Researcher: How does a soluble minibinder grip a surface made mostly of hydrocarbon? This site, on the DUF423 domain-containing protein from Nibricoccus aquaticus, offers leucines, prolines and aromatic rings, with few polar groups to pair with.

The target is: MGRMKAAAGILGLTGLALGAFGAHALKSRLSAAGTLTNWETAVHYHLIHAVALLALAAINTLPASRSARWHDRAALSWIIGACCFSGSLYLMALGGPRWLWPVTPLGGLFLLAGWGCLLVREQSSDSADKKI

The starting binder is: SSLLDIMIESAEEMAEEVEDEDLAEYIKATVKILRIFKLLIEGGELISPEELAEIDAKPEEAADLLKEGKSKEGREQLDEIEEEVKAIIEARQ

In silico complex, binder last:
Amino acid sequence: MGRMKAAAGILGLTGLALGAFGAHALKSRLSAAGTLTNWETAVHYHLIHAVALLALAAINTLPASRSARWHDRAALSWIIGACCFSGSLYLMALGGPRWLWPVTPLGGLFLLAGWGCLLVREQSSDSADKKI
Amino acid sequence: SSLLDIMIESAEEMAEEVEDEDLAEYIKATVKILRIFKLLIEGGELISPEELAEIDAKPEEAADLLKEGKSKEGREQLDEIEEEVKAIIEARQ
């Protein structure tokens, strides 16, 4: 519970910081390299999933939330996905190894899988309700 | 353990769960990229500038094979590159 909120806070802080760097301190470097759009995409997906993770943490506090296992899977998949997707874009935008590029679509798969975890039907929730 | 280790382990599990053979090979190749990157971060100081330049060129060629949809060939090249980098670092610990 608190770990999901902390992760969202870290992603939020780092995403905002990196967004500010791209808009100010790094803007002319990224523009000259032709990678400003890639940086902005990385920040966009980074912050979207920070917010998604915070929302999921809030959902987990609700009494009717019996999908904690799938929520944990979604959270982990989003964290790994954001690190792969946005992390690889940040590194390559700053001149890091271009051979890292396959990590970006892998990150996309993790992000998609995390959203997919939220679509799983609540069979364990039904079982827990029936035990009561 | 480290975030990079968790990313590698999770991607290996994803590759085993995917039914599409081409996608599974793509994921496996990308895991090798992450392992090579980890080796370079943790032990790259032990690699000469000449060796480092040759290593950088090899993963780029293998990654280009992934662009062409030749994921198995790319993964096989990355397997060899990983072992080469590992051997260099281990010999100089």

Modeller: It lays three helices against the site. Binder helix 1 covers target C83, C84 and F110, helix 2 lies across the stretch from W99 to L109, and helix 3 meets W99 and W101. All structures and binding effects here are model predictions, and experiments might show something different.

Researcher: What happens with the binder swaps S10E, in helix 1, and E60L, in helix 3?

Modeller: Computed binding goes up. S10 reaches only target F110, whereas the longer E10 also lies against L76 and I80. E60 hardly meets target W99, but L60 rests against it and R98. Binder A63 also gains target P102, and D64 gains a hydrogen bond to W101. Broader coverage probably helps, though neither swap can be credited alone. This mutant becomes the working design.

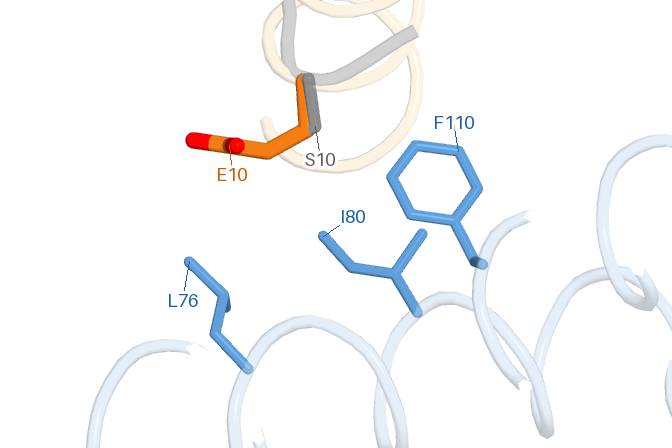
Binder S10E beside target L76, I80 and F110, with the old side chain gray, the new one orange and target residues blue. These views use one predicted model apiece and draw its polar contacts as dashes; the text goes by what most predictions agree on, which may be fewer bonds.

Researcher: And I36M in helix 2, with D64E?

Modeller: That mutant is less likely to bind, by the model, and is dropped. M36 keeps the contact with target W99, but E64, one carbon longer than aspartate, loses the hydrogen bond to W101. Either that loss or the more flexible methionine could contribute.

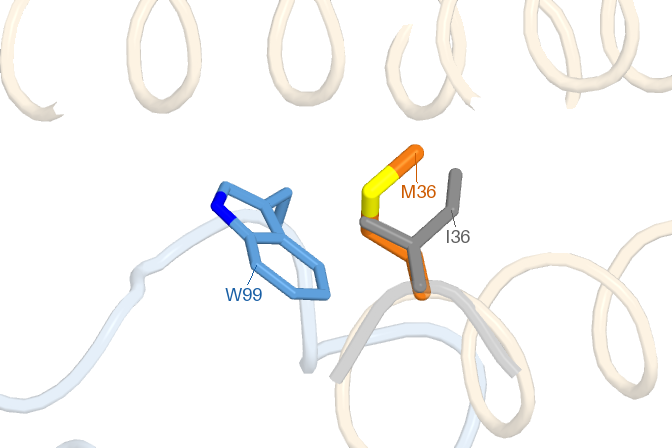
Binder I36M beside target W99.

Researcher: What about T30I in helix 2 and K67M in helix 3?

Modeller: The pair is predicted to be severely damaging. In the working design, T30 nestles among target P102, V103 and L106, and K67 lies along W101. The mutant cannot be placed reliably, so its contacts are unknown. Isoleucine may crowd the space around position 30, but that is an inference.

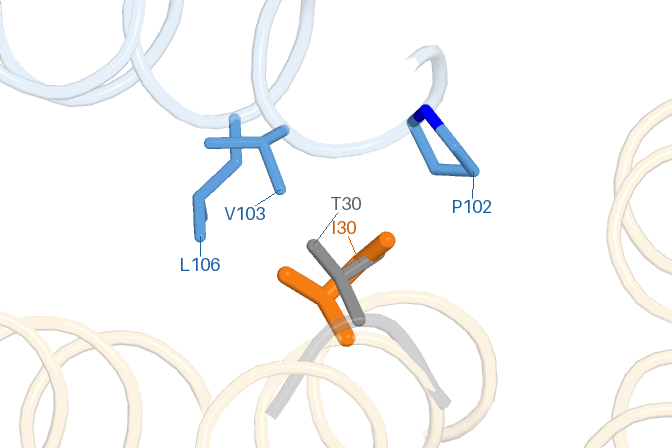
Binder T30I laid onto the earlier pose, with target P102, V103 and L106.

Researcher: Suppose helix 3 takes D56V and K67I.

Modeller: Computed binding goes down sharply, and no dependable arrangement emerges. Valine cannot make the hydrogen bond from D56 to target W99, and isoleucine replaces the flexible lysine beside W101. Both also branch near the backbone, which suits helices less well. Their effects cannot be separated.

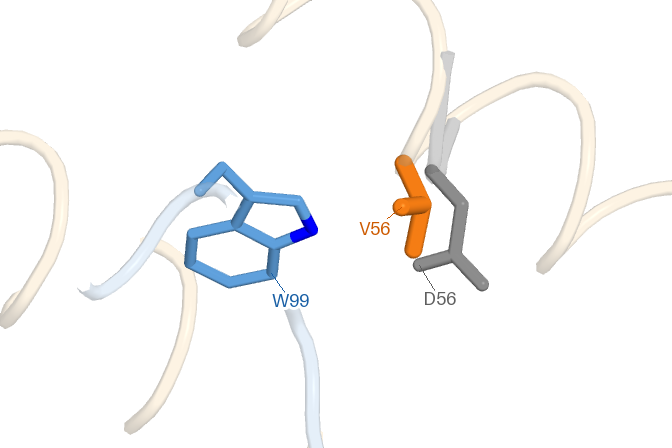
Binder D56V laid onto the earlier pose, with target W99.

Researcher: How does D64E fare alongside F37Y, in helix 2?

Modeller: This combination is predicted to be tolerated, with no gain, so the working design stays. Y37 keeps the phenylalanine's contacts with target L91, W99 and L100 and adds P97, in a loop. E64 again loses W101. Either tyrosine compensates, or I36M caused much of the earlier decline.

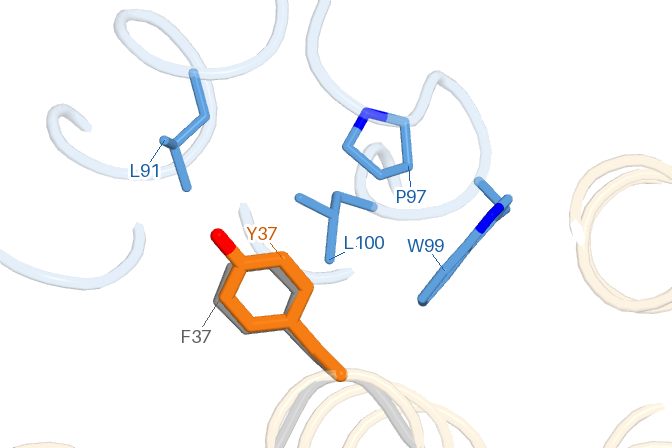
Binder F37Y with target L91, P97, W99 and L100.

Researcher: What do I6V in helix 1 and L34H in helix 2 do?

Modeller: They make the binder far less likely to bind, by the model. I6 only grazes target I80, while L34 sits against V103. The mutant has no trustworthy placement. I suspect the polar histidine ring suits that nonpolar spot poorly, although the shorter valine may matter too.

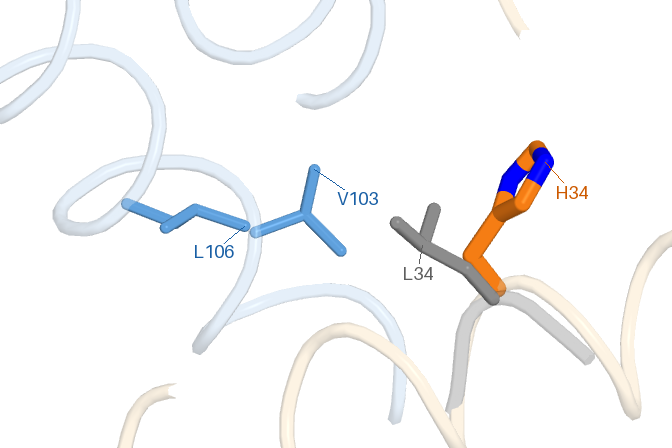
Binder L34H laid onto the earlier pose, with target V103 and L106.

Researcher: And I6L, with P59A in helix 3?

Modeller: These swaps are predicted to be advantageous. Leucine branches farther from the backbone and turns the glancing contact with target I80 into a full one. A59 keeps proline's contact with W99 and restores a backbone NH, which may steady the helix. Either could account for the gain, and both join the working design.

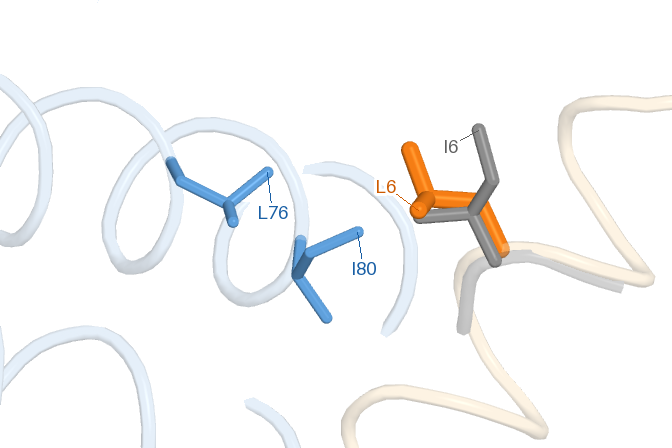
Binder I6L with target L76 and I80.

Researcher: What follows from Y26V, in helix 2, plus D56M?

Modeller: Computed binding goes down steeply, with no reliable fit to inspect. Y26 lies against target P102 and P105 and hydrogen-bonds to the P102 backbone, while D56 touches and hydrogen-bonds to W99. Neither replacement can form the same bond, so the mutant may lose too much anchoring at once.

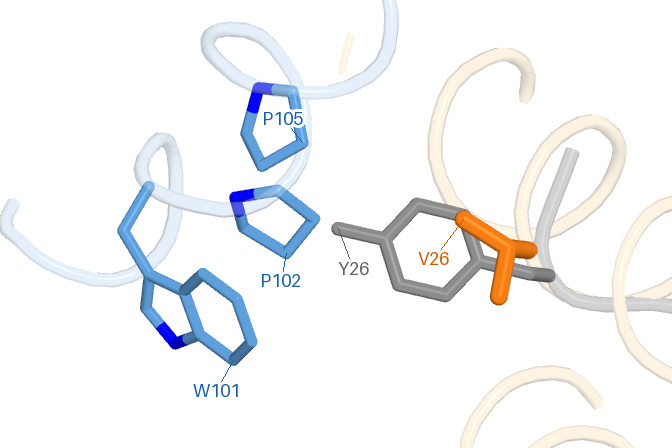
Binder Y26V laid onto the earlier pose, with target W101, P102 and P105.

Researcher: How about L60F and L66Q, both in helix 3?

Modeller: Computed binding holds about level, so neither is kept. F60 meets target R98 and W99 as leucine does, and Q66 retains W101 and P102 despite its polar tip. Binder D64 loses its hydrogen bond to W101, which suggests that this bond is not essential.

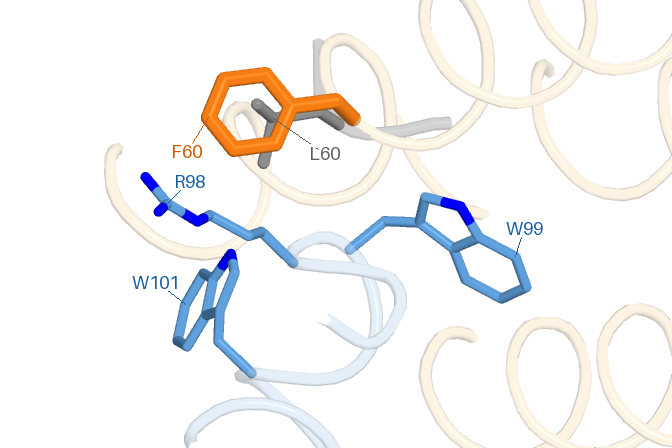
Binder L60F with target R98, W99 and W101.

Researcher: What if helix 2 carries I27L and L34T?

Modeller: That is predicted to be highly damaging. L27 only brushes target L106 and L109, where isoleucine sits snugly, and the smaller, more polar T34 scarcely reaches V103. Binder T30 also loses V103, and M7 loses I80 and C83. A poorer fit along helix 2 seems to loosen helix 1 as well.

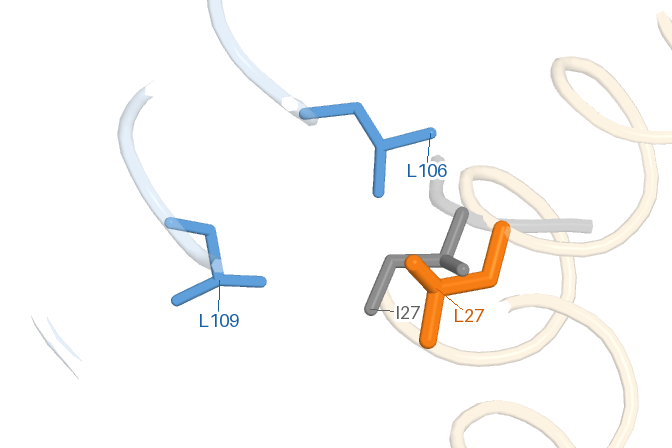
Binder I27L with target L106 and L109.

Researcher: And A11S in helix 1, with Y26L?

Modeller: The mutant is about as likely to bind as the working design, by the model, and is not adopted. S11, still small, stays against target F110. L26 gives up the tyrosine's hydrogen bond and proline contacts. Tyrosine therefore looks dispensable, and the earlier collapse may owe more to D56M or to valine itself.

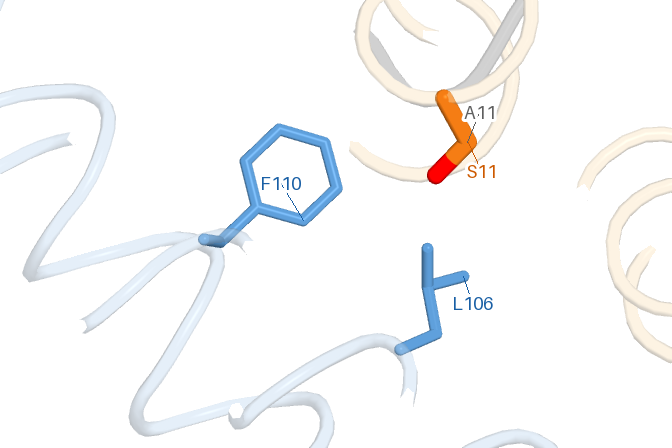
Binder A11S with target L106 and F110.

Researcher: What comes of T30A together with E90A, in helix 4?

Modeller: Computed binding is essentially unchanged, and the working design stands. A30 keeps target L106 but loses P102 and V103, while binder A11 picks up L106. Position 90 has no lasting target contact either way. Position 30 appears to accept a smaller side chain, consistent with isoleucine being too bulky.

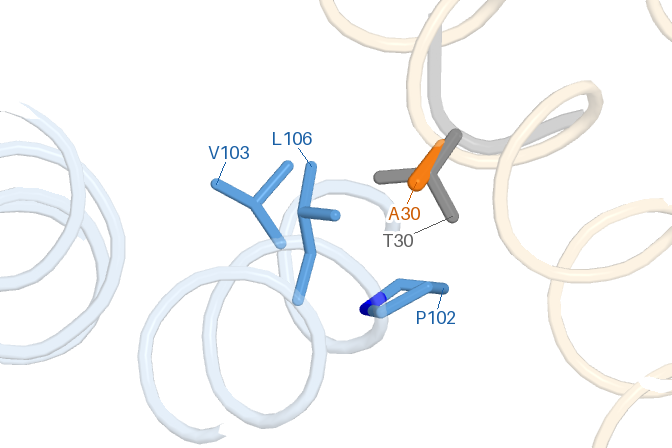
Binder T30A with target P102, V103 and L106.

Researcher: Take I33V, in helix 2, and K67E.

Modeller: They are predicted to be tolerated, without improvement. The shorter V33 holds target W99 and L100 but lets go of P102. E67 still lies against W101 with the opposite charge, so the carbon stem probably matters more than the tip. That points some suspicion toward T30I and D56V, the partners of the earlier K67 swaps.

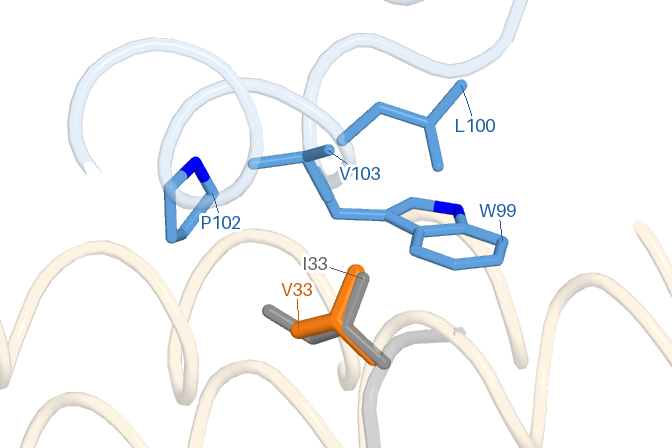
Binder I33V with target W99, L100, P102 and V103.

Researcher: What about E10I and M14A along helix 1?

Modeller: Computed binding stays about the same. I10 keeps target I80 and F110 but loses L76, and A14 keeps F110 but loses L109. Elsewhere, binder M7 loses I80, I27 loses L109 and F37 gains P97. The contacts don't explain why these losses cost so little. The working design retains E10 and M14.

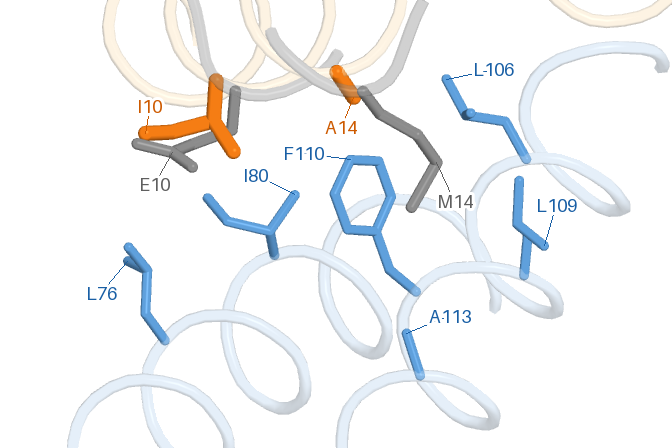
Binder E10I and M14A with target L76, I80, L106, L109, F110 and A113.

Researcher: And methionines in helix 2, through L23M and L34M?

Modeller: This mutant is neither more nor less likely to bind, by the model. Position 23 skims target L109 either way, and M34 lightly touches V103 and L106 in place of leucine's firmer contact with V103. Binder I27 loses L109, and F37 gains P97. A flexible nonpolar chain seems adequate at 34, but neither swap is kept.

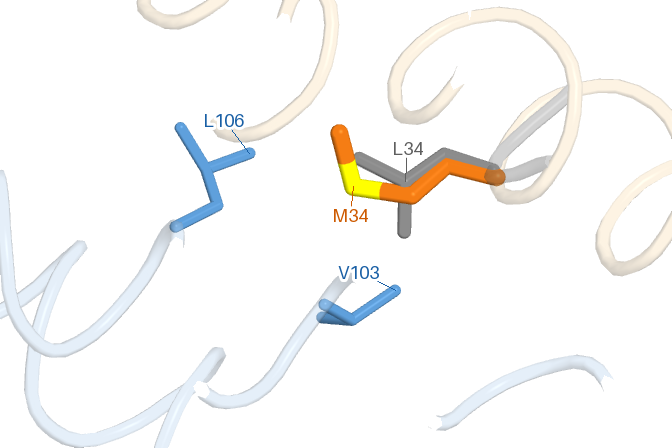
Binder L34M with target V103 and L106.

Researcher: How does I33V do when paired with L34I?

Modeller: The pair is predicted to be tolerated and leaves the working design in place. V33 again loses target P102, I34 grazes V103 and L106, and binder M7 loses C83. Threonine at 34 also touches only lightly, so hydrophobic bulk may distinguish these mutants, though that one carries I27L too.

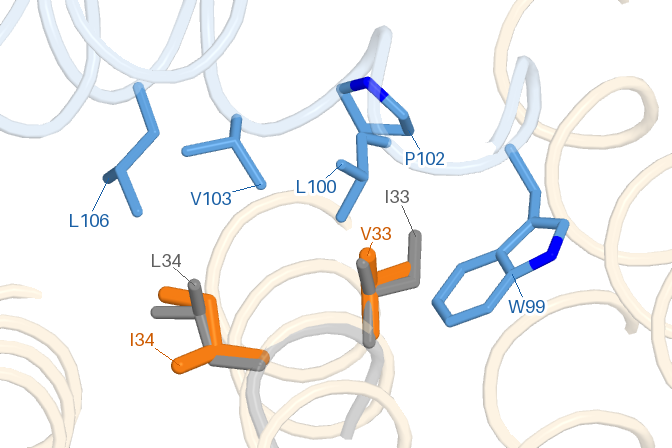
Binder I33V and L34I with target W99, L100, P102, V103 and L106.

Researcher: What happens with F37W and L66M?

Modeller: Computed binding barely moves, so neither is carried forward. W37 keeps target L91, W99 and L100 and, like tyrosine, adds P97. M66 preserves the contacts with W101 and P102. There seems to be room for a larger ring at 37, with no clear reward.

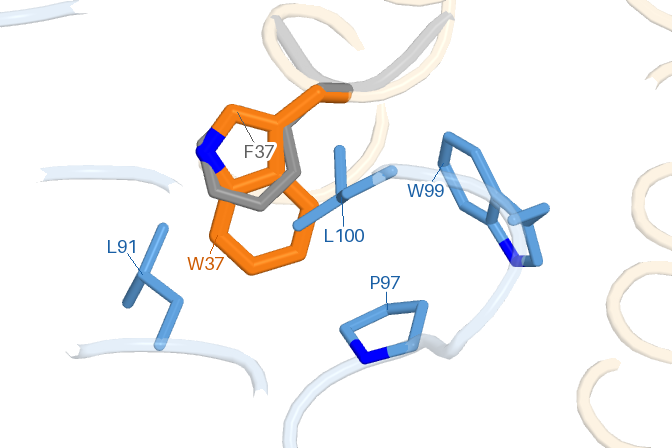
Binder F37W with target L91, P97, W99 and L100.

Researcher: And L34Y with D64R?

Modeller: The mutant is much less likely to bind, by the model. The binder shifts position, Y34 loses target V103, and R64 makes no bond to W101. Binder L6 also loses I80, E10 loses F110 and I27 loses L109. Other mutants manage without the D64 bond, so the bulky tyrosine is my main suspect, though arginine may contribute.

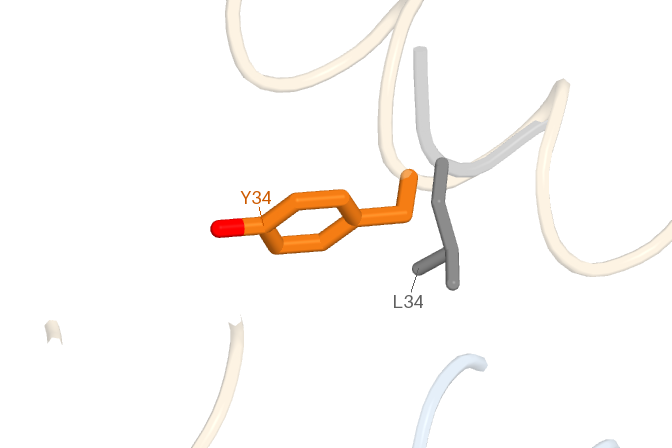
Binder L34Y, with the old binder laid onto the new pose.

Researcher: Which design comes out best overall?

Modeller: The working design with I6L, S10E, P59A and E60L. Its computed binding is up from the start, and its interface is predicted with confidence.

Its sequence is: SSLLDLMIEEAEEMAEEVEDEDLAEYIKATVKILRIFKLLIEGGELISPEELAEIDAKALEAADLLKEGKSKEGREQLDEIEEEVKAIIEARQ

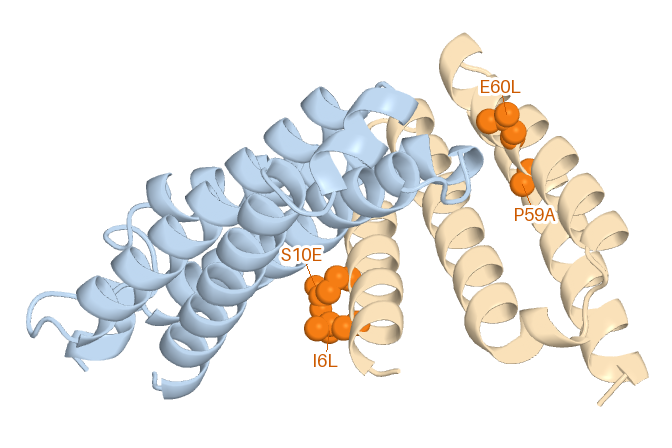
The final complex, with the target pale blue, the binder pale orange and side chains that differ from the start as orange spheres.

Researcher: So what does this target want from a binder?

Modeller: The predictions favor continuous, well-fitted nonpolar coverage. On binder helix 1, L3, L6, M7, the stem of E10, a small residue at 11 and M14 cover the target patch around I80, C83 and F110. On helix 2, they favor I27 against target L106 and L109, a small residue at 30, and a medium aliphatic one at 34 near V103. Around target W99, they favor binder I33, I36 and L40, an aromatic ring at 37, A59, a sizeable hydrophobe at 60 and the hydrogen bond from D56. Binder positions 26, 66 and 67 allow some variety.

They argue against polar or aromatic residues at 34, extra bulk at 30 and nonpolar replacements for D56. Those cautions are inferences, because every mutant changes two residues at once.